User: Here are a target and a 93-residue minibinder. How does the starting design sit?

Target, a ubiquitin-like domain-containing protein from Actinomycetes: MRVYLFGCASDDFLARVVVTPSERTVAQLAQQLVAWGLAPERGGSLSVRNEAGDLLDLDSTVSAAGLSNGDVFTVERG

Starting binder: SRERNYKRLYRLFLLSARQFLKKFTGKDYSEEEVKELLKDYEKEFSRIFSKYAEKIIEYIENPDDDDFYDYLDEVQEESYAELEELVKAVLAQ

The predicted pose of the binder on its target:
């Protein structure tokens, strides 16, 4: 179903609450966060980590990556 | 918990204020520098944040309402616009 997550960035993105269907991929979650960023999208790779600092597989779904309601994720430009 | 979510929201809001400062000045401010710059506007920052946090917490407690996607987007857009104007006022003083 849907989950709410706290999205953080180590770069020039705004931090915000993100709601996503849990069937979306981690890559799509990252794109949702950067779409609200202050800077134009620059291209290049993104990486996503959970609160523990583990690198998440961009091709996994949000649910398969173990992200559930109230969890924190961090997006970094690669 | 609500307290944990509230603290996480405060951190998000402070980080977003830093990003607006970077947008307007080109400088990466530390969190301490952001707090010092906001010192004279602390009451207004707290007002904007409290309104934002109250609305977001209400959404989190009712997660099954499909209308909350539009609500969440509107709340964050409104609150970030108010925060942006606050940052402009800080820089203009």
């Amino acid at each position: 179903m849907r989950v709410y997550l706290f999205g953080c960035a180590s770069d020039d993105f705004l931090a915000r609450v993100v709601v996503t269907p849990s069937e979306r991929t981690v890559a799509q979650l990252a794109q949702q966060l950067v779409a609200w960023g202050l800077a134009p999208e620059r291209g290049g790779s993104l990486s996503v980590r959970n609160e523990a600092g583990d690198l998440l597989d961009l091709d996994s779904t949000v649910s398969a990556a173990g992200l559930s309601n109230g969890d924190v994720f961090t997006v970094e430009r690669g | 918990s609500r307290e944990r979510n509230y603290k996480r929201l405060y951190r998000l809001f402070l980080l977003s204020a830093r990003q607006f400062l970077k947008k307007f000045t080109g400088k990466d401010y530390s969190e301490e520098e952001v707090k010092e710059l906001l010192k004279d506007y602390e009451k207004e920052f707290s007002r904007i944040f409290s309104k934002y946090a109250e609305k977001i917490i209400e959404y989190i407690e009712n997660p099954d309402d499909d209308d909350f996607y539009d609500y969440l987007d509107e709340v964050q857009e409104e609150s970030y616009a108010e925060l942006e104007e606050l940052v402009k006022a800080v820089l203009a003083q």

Expert: All structures and binding outcomes here are computed predictions, not measurements. The binder's first helix lays Asn5, Arg8, Leu9 and Leu12 against the target's Phe6, with Arg8 also forming a salt bridge to the target's Glu51. Further along, the binder's Ser16 and Gln19 hydrogen-bond to the backbone of a target loop.

The binder's third and fourth helices cover the target's Tyr4, Val17, Val19 and Trp36, while the loop between those helices reaches the target's Arg2. This design is our first reference.

User: What happens with Ser16Gln+Ile60Glu in the binder?

Expert: This candidate is predicted to bind worse. Gln16 keeps serine's hydrogen bond to the target's Ala15 backbone and adds one to Phe13. In the third helix, Glu60 hydrogen-bonds to the target's Tyr4 but loses isoleucine's contact with Phe6. A charge may suit that aromatic patch poorly, though either mutation could be responsible.

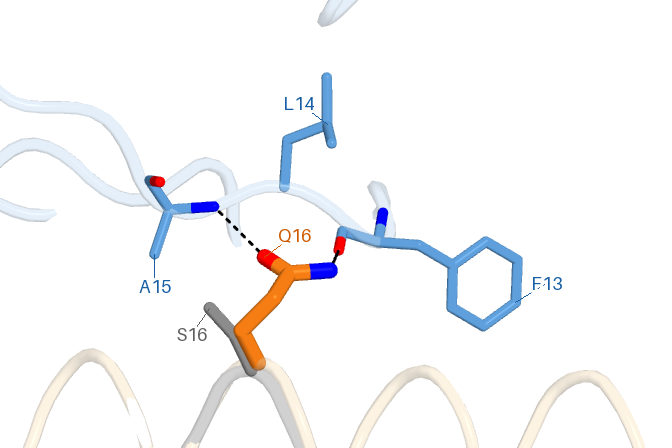
Close-up of Ser16Gln near Phe13, Leu14 and Ala15, with the old side chain gray, the new one orange and target residues blue. In every panel, a dashed line is a polar contact in that particular model; some don't hold up in repeat predictions, and the text doesn't count them.

User: And Arg4Gln+Arg8Leu, in the first helix?

Expert: Predicted binding is essentially unchanged. Position 4 only grazes the target either way. Leu8 gives up arginine's salt bridge to the target's Glu51 and, in a shifted pose, rests against Tyr4, Asn69 and Gly70. The new packing may offset the lost polar contacts.

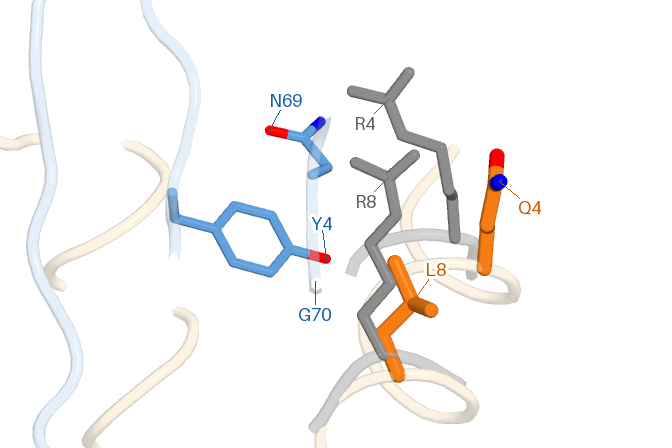
Arg4Gln+Arg8Leu with the target's Tyr4, Asn69 and Gly70.

User: What about Leu72Arg+Tyr80Val, in the fourth helix?

Expert: It underperforms in silico. Leu72 lies against the target's Val17 and Val19, whereas arginine bonds to the Val17 backbone and reaches Trp36. Val80 still touches the target's Leu14 but loses tyrosine's contact with Arg16 and hydrogen bond to Ala15. Both a charge beside the valines and the missing ring are plausible costs.

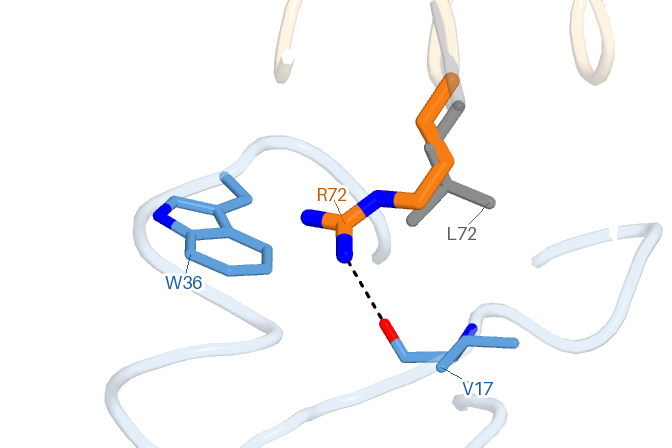
Leu72Arg with the target's Val17 and Trp36.

User: How does Ser16Asn fare?

Expert: Predicted binding is stronger. Asparagine retains the hydrogen bond to the target's Ala15 backbone and also nestles against Leu14 and Ala15, while the binder's Ile56 gains contact with the target's Val17. The short amide probably fills this space better than serine while staying polar. This candidate becomes the reference.

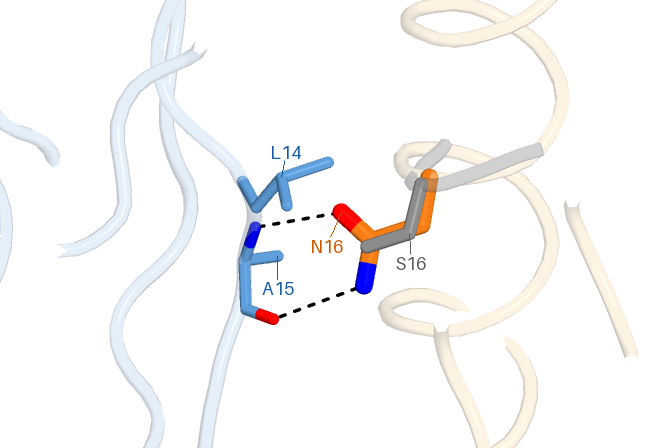
Ser16Asn with the target's Leu14 and Ala15.

User: What does Ile60Phe do?

Expert: It leaves predicted binding about the same. Where Ile60 touches the target's Tyr4, the ring also reaches Phe6 and Val17. However, the binder's Ile56 and Tyr80 lose contact with the target's Val17 and Leu14, respectively, so gains and losses may cancel.

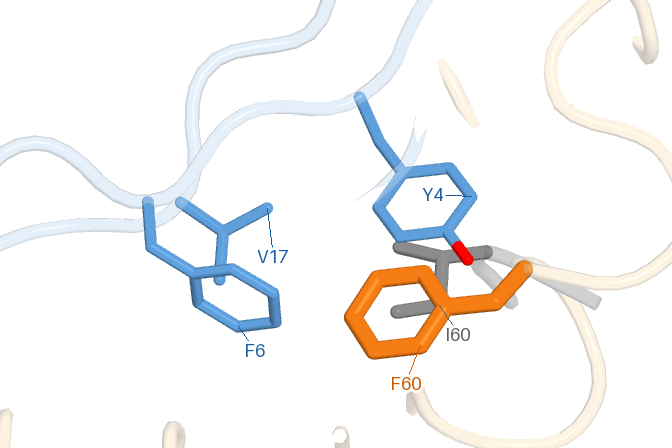
Ile60Phe with the target's Tyr4, Phe6 and Val17.

User: And Leu9Phe+Ile60Val?

Expert: Predicted binding is weaker. Phe9 extends leucine's contact with the target's Phe6 to Tyr4 and Val17, and Val60 stays on Tyr4. The pose shifts, and the binder's Arg8 leaves the target's Phe6 and Glu51. The larger ring may displace the first helix, but its effect cannot be separated from valine's.

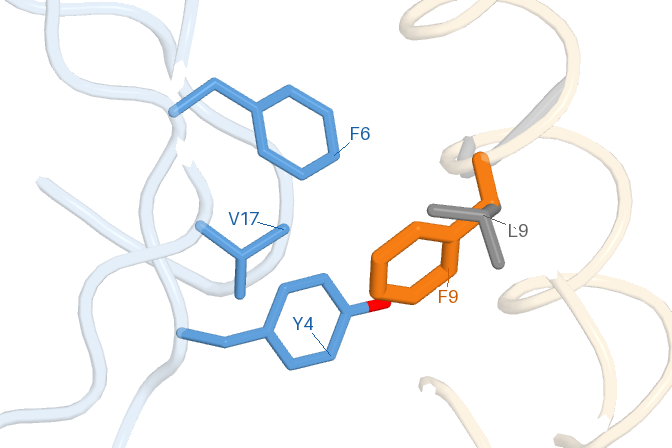
Leu9Phe with the target's Tyr4, Phe6 and Val17.

User: What about Lys22Val+Gln76Glu?

Expert: The pair is predicted to bind worse. Val22, in the first helix, loses lysine's hydrogen bond to the target's Asp11 backbone. Glu76, in the fourth, gains a salt bridge with the target's Arg16 and keeps the bond to Val17's backbone, but no longer packs against that valine. The added bridge apparently does not repay the losses.

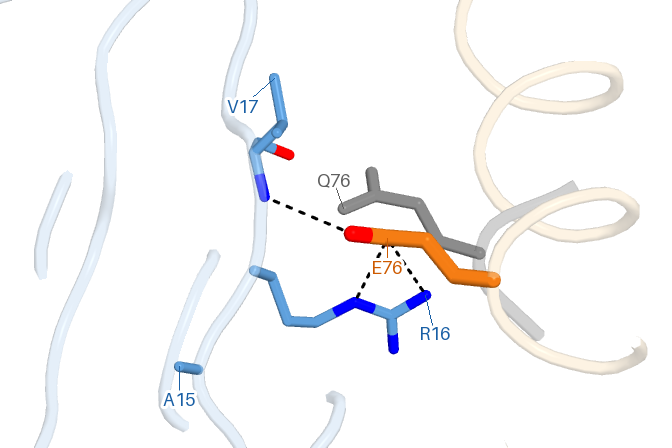
Gln76Glu with the target's Ala15, Arg16 and Val17.

User: How about Tyr6Ile+Leu72Ile?

Expert: This candidate outperforms the reference in silico. Position 6 has no stable target contact before or after. Ile72 loses leucine's contact with the target's Val19, which the binder's Tyr59 picks up. The contacts do not explain the gain, and neither mutation can take sole credit. Both enter the reference.

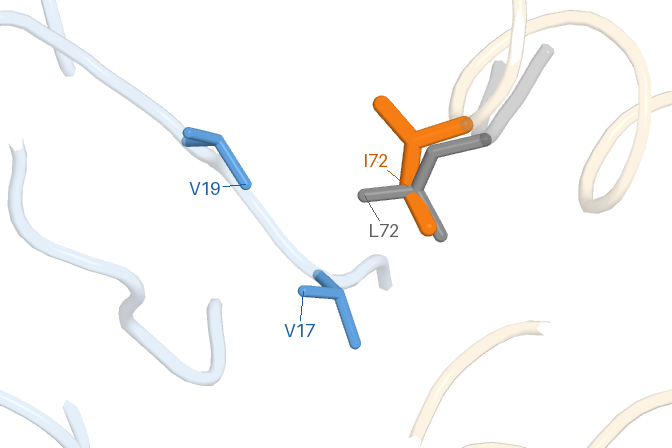
Leu72Ile with the target's Val17 and Val19.

User: What does Asp64Gln do, in the binder's loop?

Expert: Predicted binding is roughly unchanged. Asp64 makes no lasting target contact, and Gln64 bonds to the target's Arg2 through its own backbone, which requires no particular side chain. The reference stays as it is.

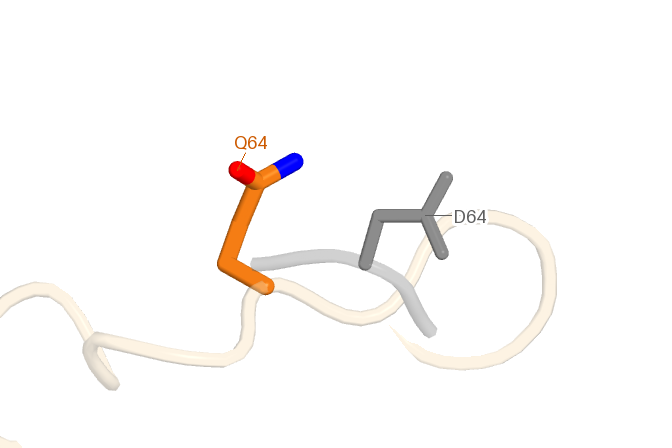
Asp64Gln, with no target residue close enough to draw.

User: And Leu9Arg+Asp73Asn?

Expert: Predicted binding is sharply reduced. In the reference, Leu9 touches the target's Phe6, while Asp73 pairs with the target's Arg16 and rests on Trp36. The candidate cannot be placed reliably, so its contacts are unknown. Putting a charge at a hydrophobic site and removing one from a salt bridge could each be damaging.

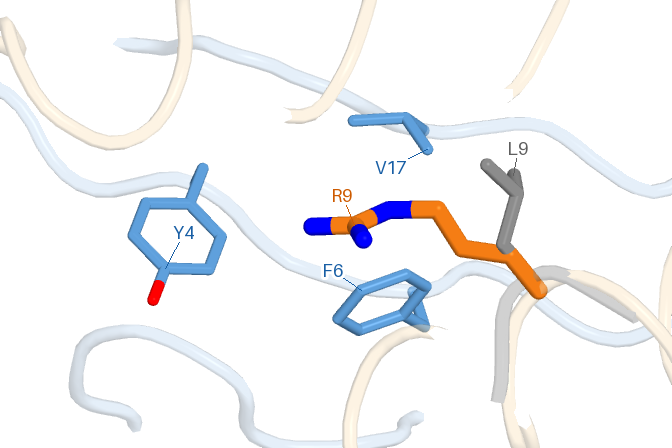
Leu9Arg laid onto the earlier design's pose, with the target's Tyr4, Phe6 and Val17.

User: What happens with Tyr69Lys+Asp73Tyr?

Expert: It is predicted to bind much worse. Lys69, in the loop, loses tyrosine's packing against the target's Arg2 and Val19. Tyr73 keeps contact with the target's Trp36 but cannot form the Arg16 salt bridge, which passes to the binder's Glu77. That substitute bridge seems insufficient, although the loss at 69 may also matter.

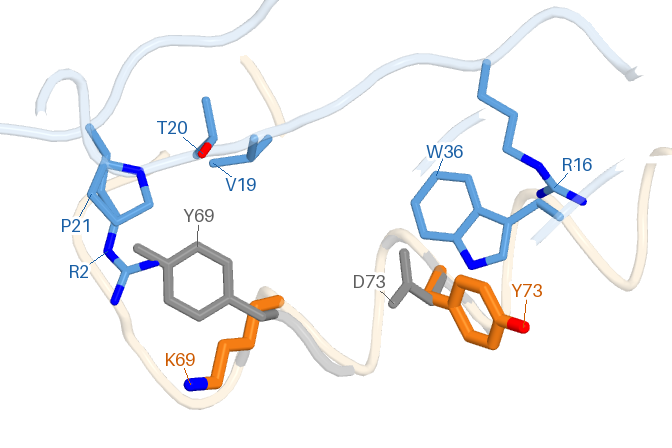
Tyr69Lys+Asp73Tyr with the target's Arg2, Arg16, Val19, Thr20, Pro21 and Trp36.

User: How does Gln19Leu fare?

Expert: Predicted binding is reduced. Leucine preserves contact with the target's Leu14 but cannot make glutamine's hydrogen bonds to the Asp11 and Phe13 backbone. The pose shifts, and the binder's Arg8 loses the target's Glu51. A polar side chain probably suits this exposed backbone better.

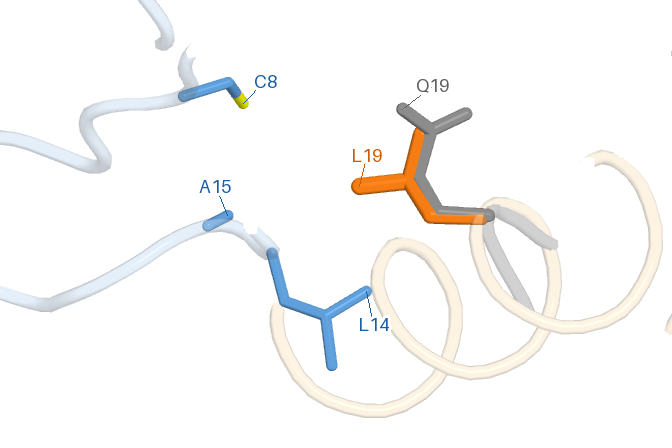
Gln19Leu with the target's Cys8, Leu14 and Ala15.

User: What about Lys22Leu+Asp65Asn?

Expert: It underperforms by a wide margin in silico. Lys22 only brushes the target's Asp11 in this reference, and leucine makes no steady contact. Asn65, in the loop, loses the bond from Asp65's backbone to the target's Arg2. These small changes hardly explain so large a drop, though both remove a charge near an opposite one.

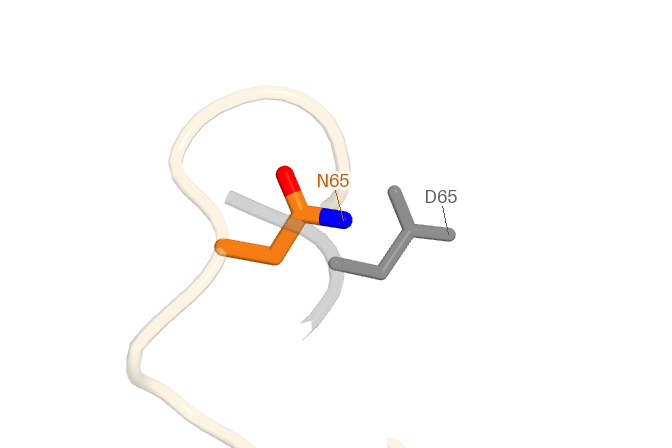
Asp65Asn, with no target residue close enough to draw.

User: And Arg8Gln+Gln19Glu?

Expert: Predicted binding holds about level. Gln8 keeps only the contact with the target's Phe6, but the binder's Arg4 takes over the bridge to Glu51 and the bond to Gly70's backbone, which may compensate. Glu19 trades glutamine's hydrogen bonds for light contact with the target's loop, so those bonds are not indispensable here.

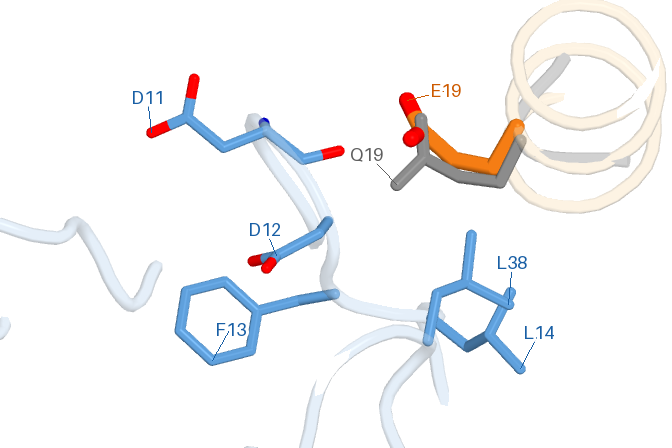
Gln19Glu with the target's Asp11, Asp12, Phe13, Leu14 and Leu38.

User: What about Asp64Gln+Ala81Val?

Expert: Predicted binding is improved. Gln64 just grazes the target's Arg2, and position 81, in the fourth helix, has no steady contact with either side chain. Elsewhere, the binder's Leu12 gains the target's Cys8, and Lys22 bonds to the Asp11 backbone. Since Asp64Gln alone is neutral, Ala81Val or the combination likely helps, perhaps through the binder's own packing. Both join the reference.

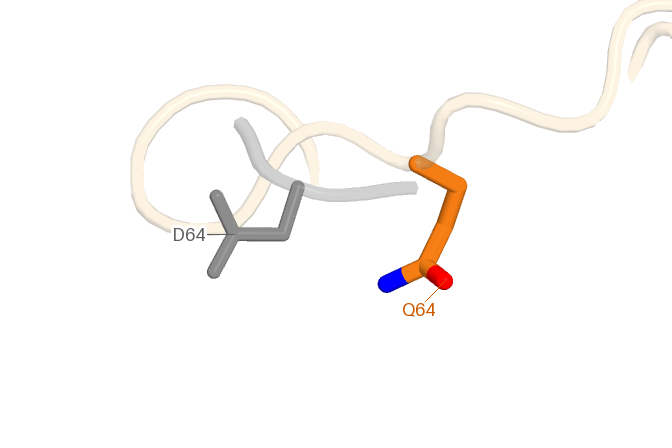
Asp64Gln, with no target residue near enough to show.

User: How does Asp73Tyr+Gln76Asn do?

Expert: Predicted binding is far weaker. Tyr73 stays on the target's Trp36 but again surrenders the Arg16 bridge to the binder's Glu77. The shorter Asn76 keeps its bond to the target's Val17 backbone but loses packing there, and the pose shifts. Every candidate replacing Asp73 suffers heavily, suggesting that this acid matters, though each carries a second mutation.

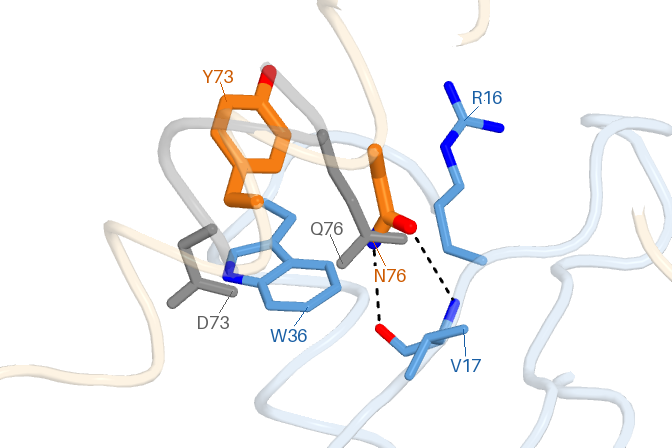
Asp73Tyr+Gln76Asn with the target's Arg16, Val17 and Trp36.

User: And Arg8Ala+Asp67Asn?

Expert: This candidate is predicted to bind far worse. Ala8 touches the target's Tyr4 and Phe6 in a shifted pose, without arginine's bonds to Glu51 and Gly70. Asn67, in the loop, loses a salt bridge to the target's Arg2. Other candidates tolerate replacing Arg8, so the cause may be alanine's small size, the lost Asp67 charge, or both.

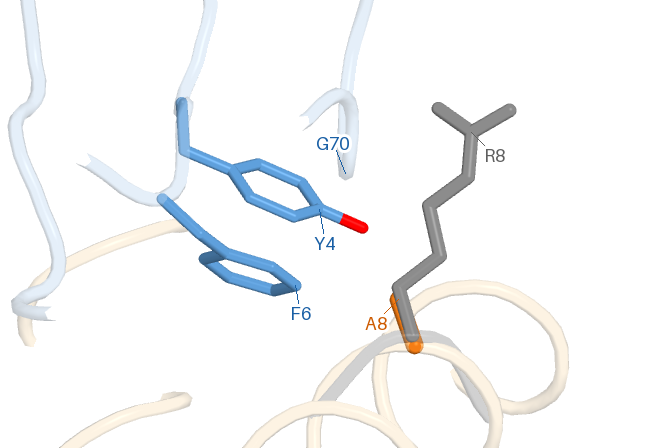
Arg8Ala with the target's Tyr4, Phe6 and Gly70.

User: What does Lys23Arg do?

Expert: Predicted binding is greatly reduced. Lys23, in the first helix, has no steady target contact, while arginine skims the target's Phe13 and Leu38. The binder's Leu12, Gln19 and Lys22 lose contacts with the target's Cys8, Ala9 and Asp11, respectively. The bulkier group may unsettle the fit along that loop despite keeping the charge.

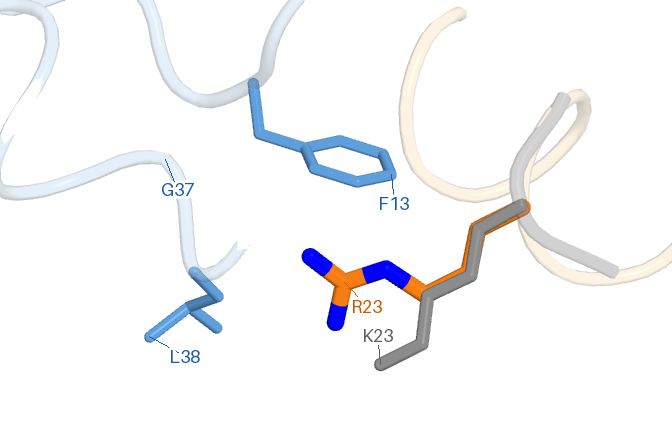
Lys23Arg with the target's Phe13, Gly37 and Leu38.

User: And Phe68Val?

Expert: It underperforms in silico. Neither side chain at this loop position holds a target contact, and the binder's Lys23 gains one with the target's Leu38. The interface offers no clear explanation, though the ring may support the binder's own fold.

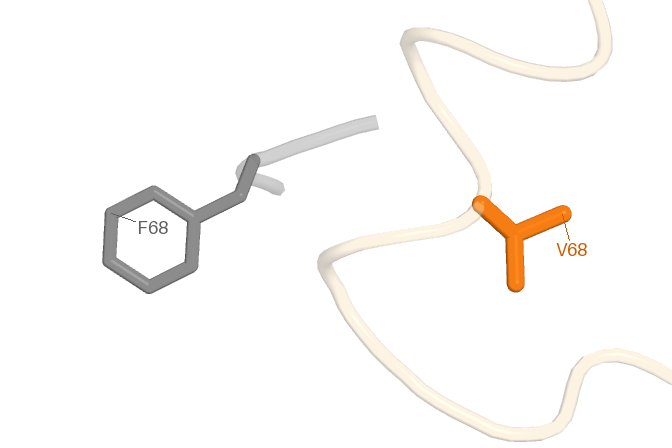
Phe68Val, with no target residue close enough to draw.

User: Which design is best overall?

Expert: The one carrying Tyr6Ile+Ser16Asn+Asp64Gln+Leu72Ile+Ala81Val. It is predicted to bind far better than the start, with a confidently modelled interface.

Final binder: SRERNIKRLYRLFLLNARQFLKKFTGKDYSEEEVKELLKDYEKEFSRIFSKYAEKIIEYIENPQDDDFYDYIDEVQEESYVELEELVKAVLAQ

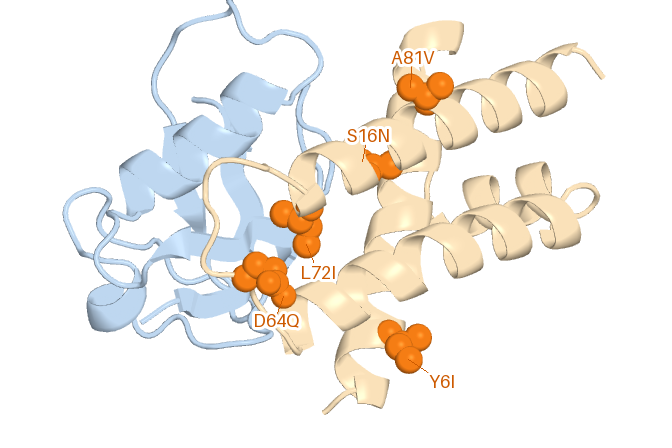
The whole final complex, with the target pale blue, the binder pale orange and side chains that differ from the start as orange spheres.

User: So what does this target want from a binder?

Expert: The predictions favor hydrophobic cover over the target's strands: binder Leu9 and Leu12 on Phe6, Ile60 on Tyr4, and Ile56, Tyr59 and Ile72 over Val17 and Val19. Phenylalanine is tolerated at 60, but adds no predicted strength.

Along the target's loop from Asp11 to Ala15, they favor side chains that can bond to backbone: binder Asn16, which has the clearest single-mutation support, along with Gln19, Lys22 and Tyr80. The binder's Gln76 does the same job at the target's Val17.

They also favor matched charges, with binder Asp73 facing the target's Arg16 and Asp67 facing Arg2, although that evidence comes from paired mutations. The binder's Arg8 pairs with the target's Glu51 but can be replaced in some settings.

They argue against leucine at binder position 19, arginine at 23 and valine at 68 and, less directly, against charges at 9, 60 or 72 and the loss of Asp65, Asp67 or Asp73. Extra contacts alone do not ensure stronger predicted binding, and residues that hardly touch the target can still matter.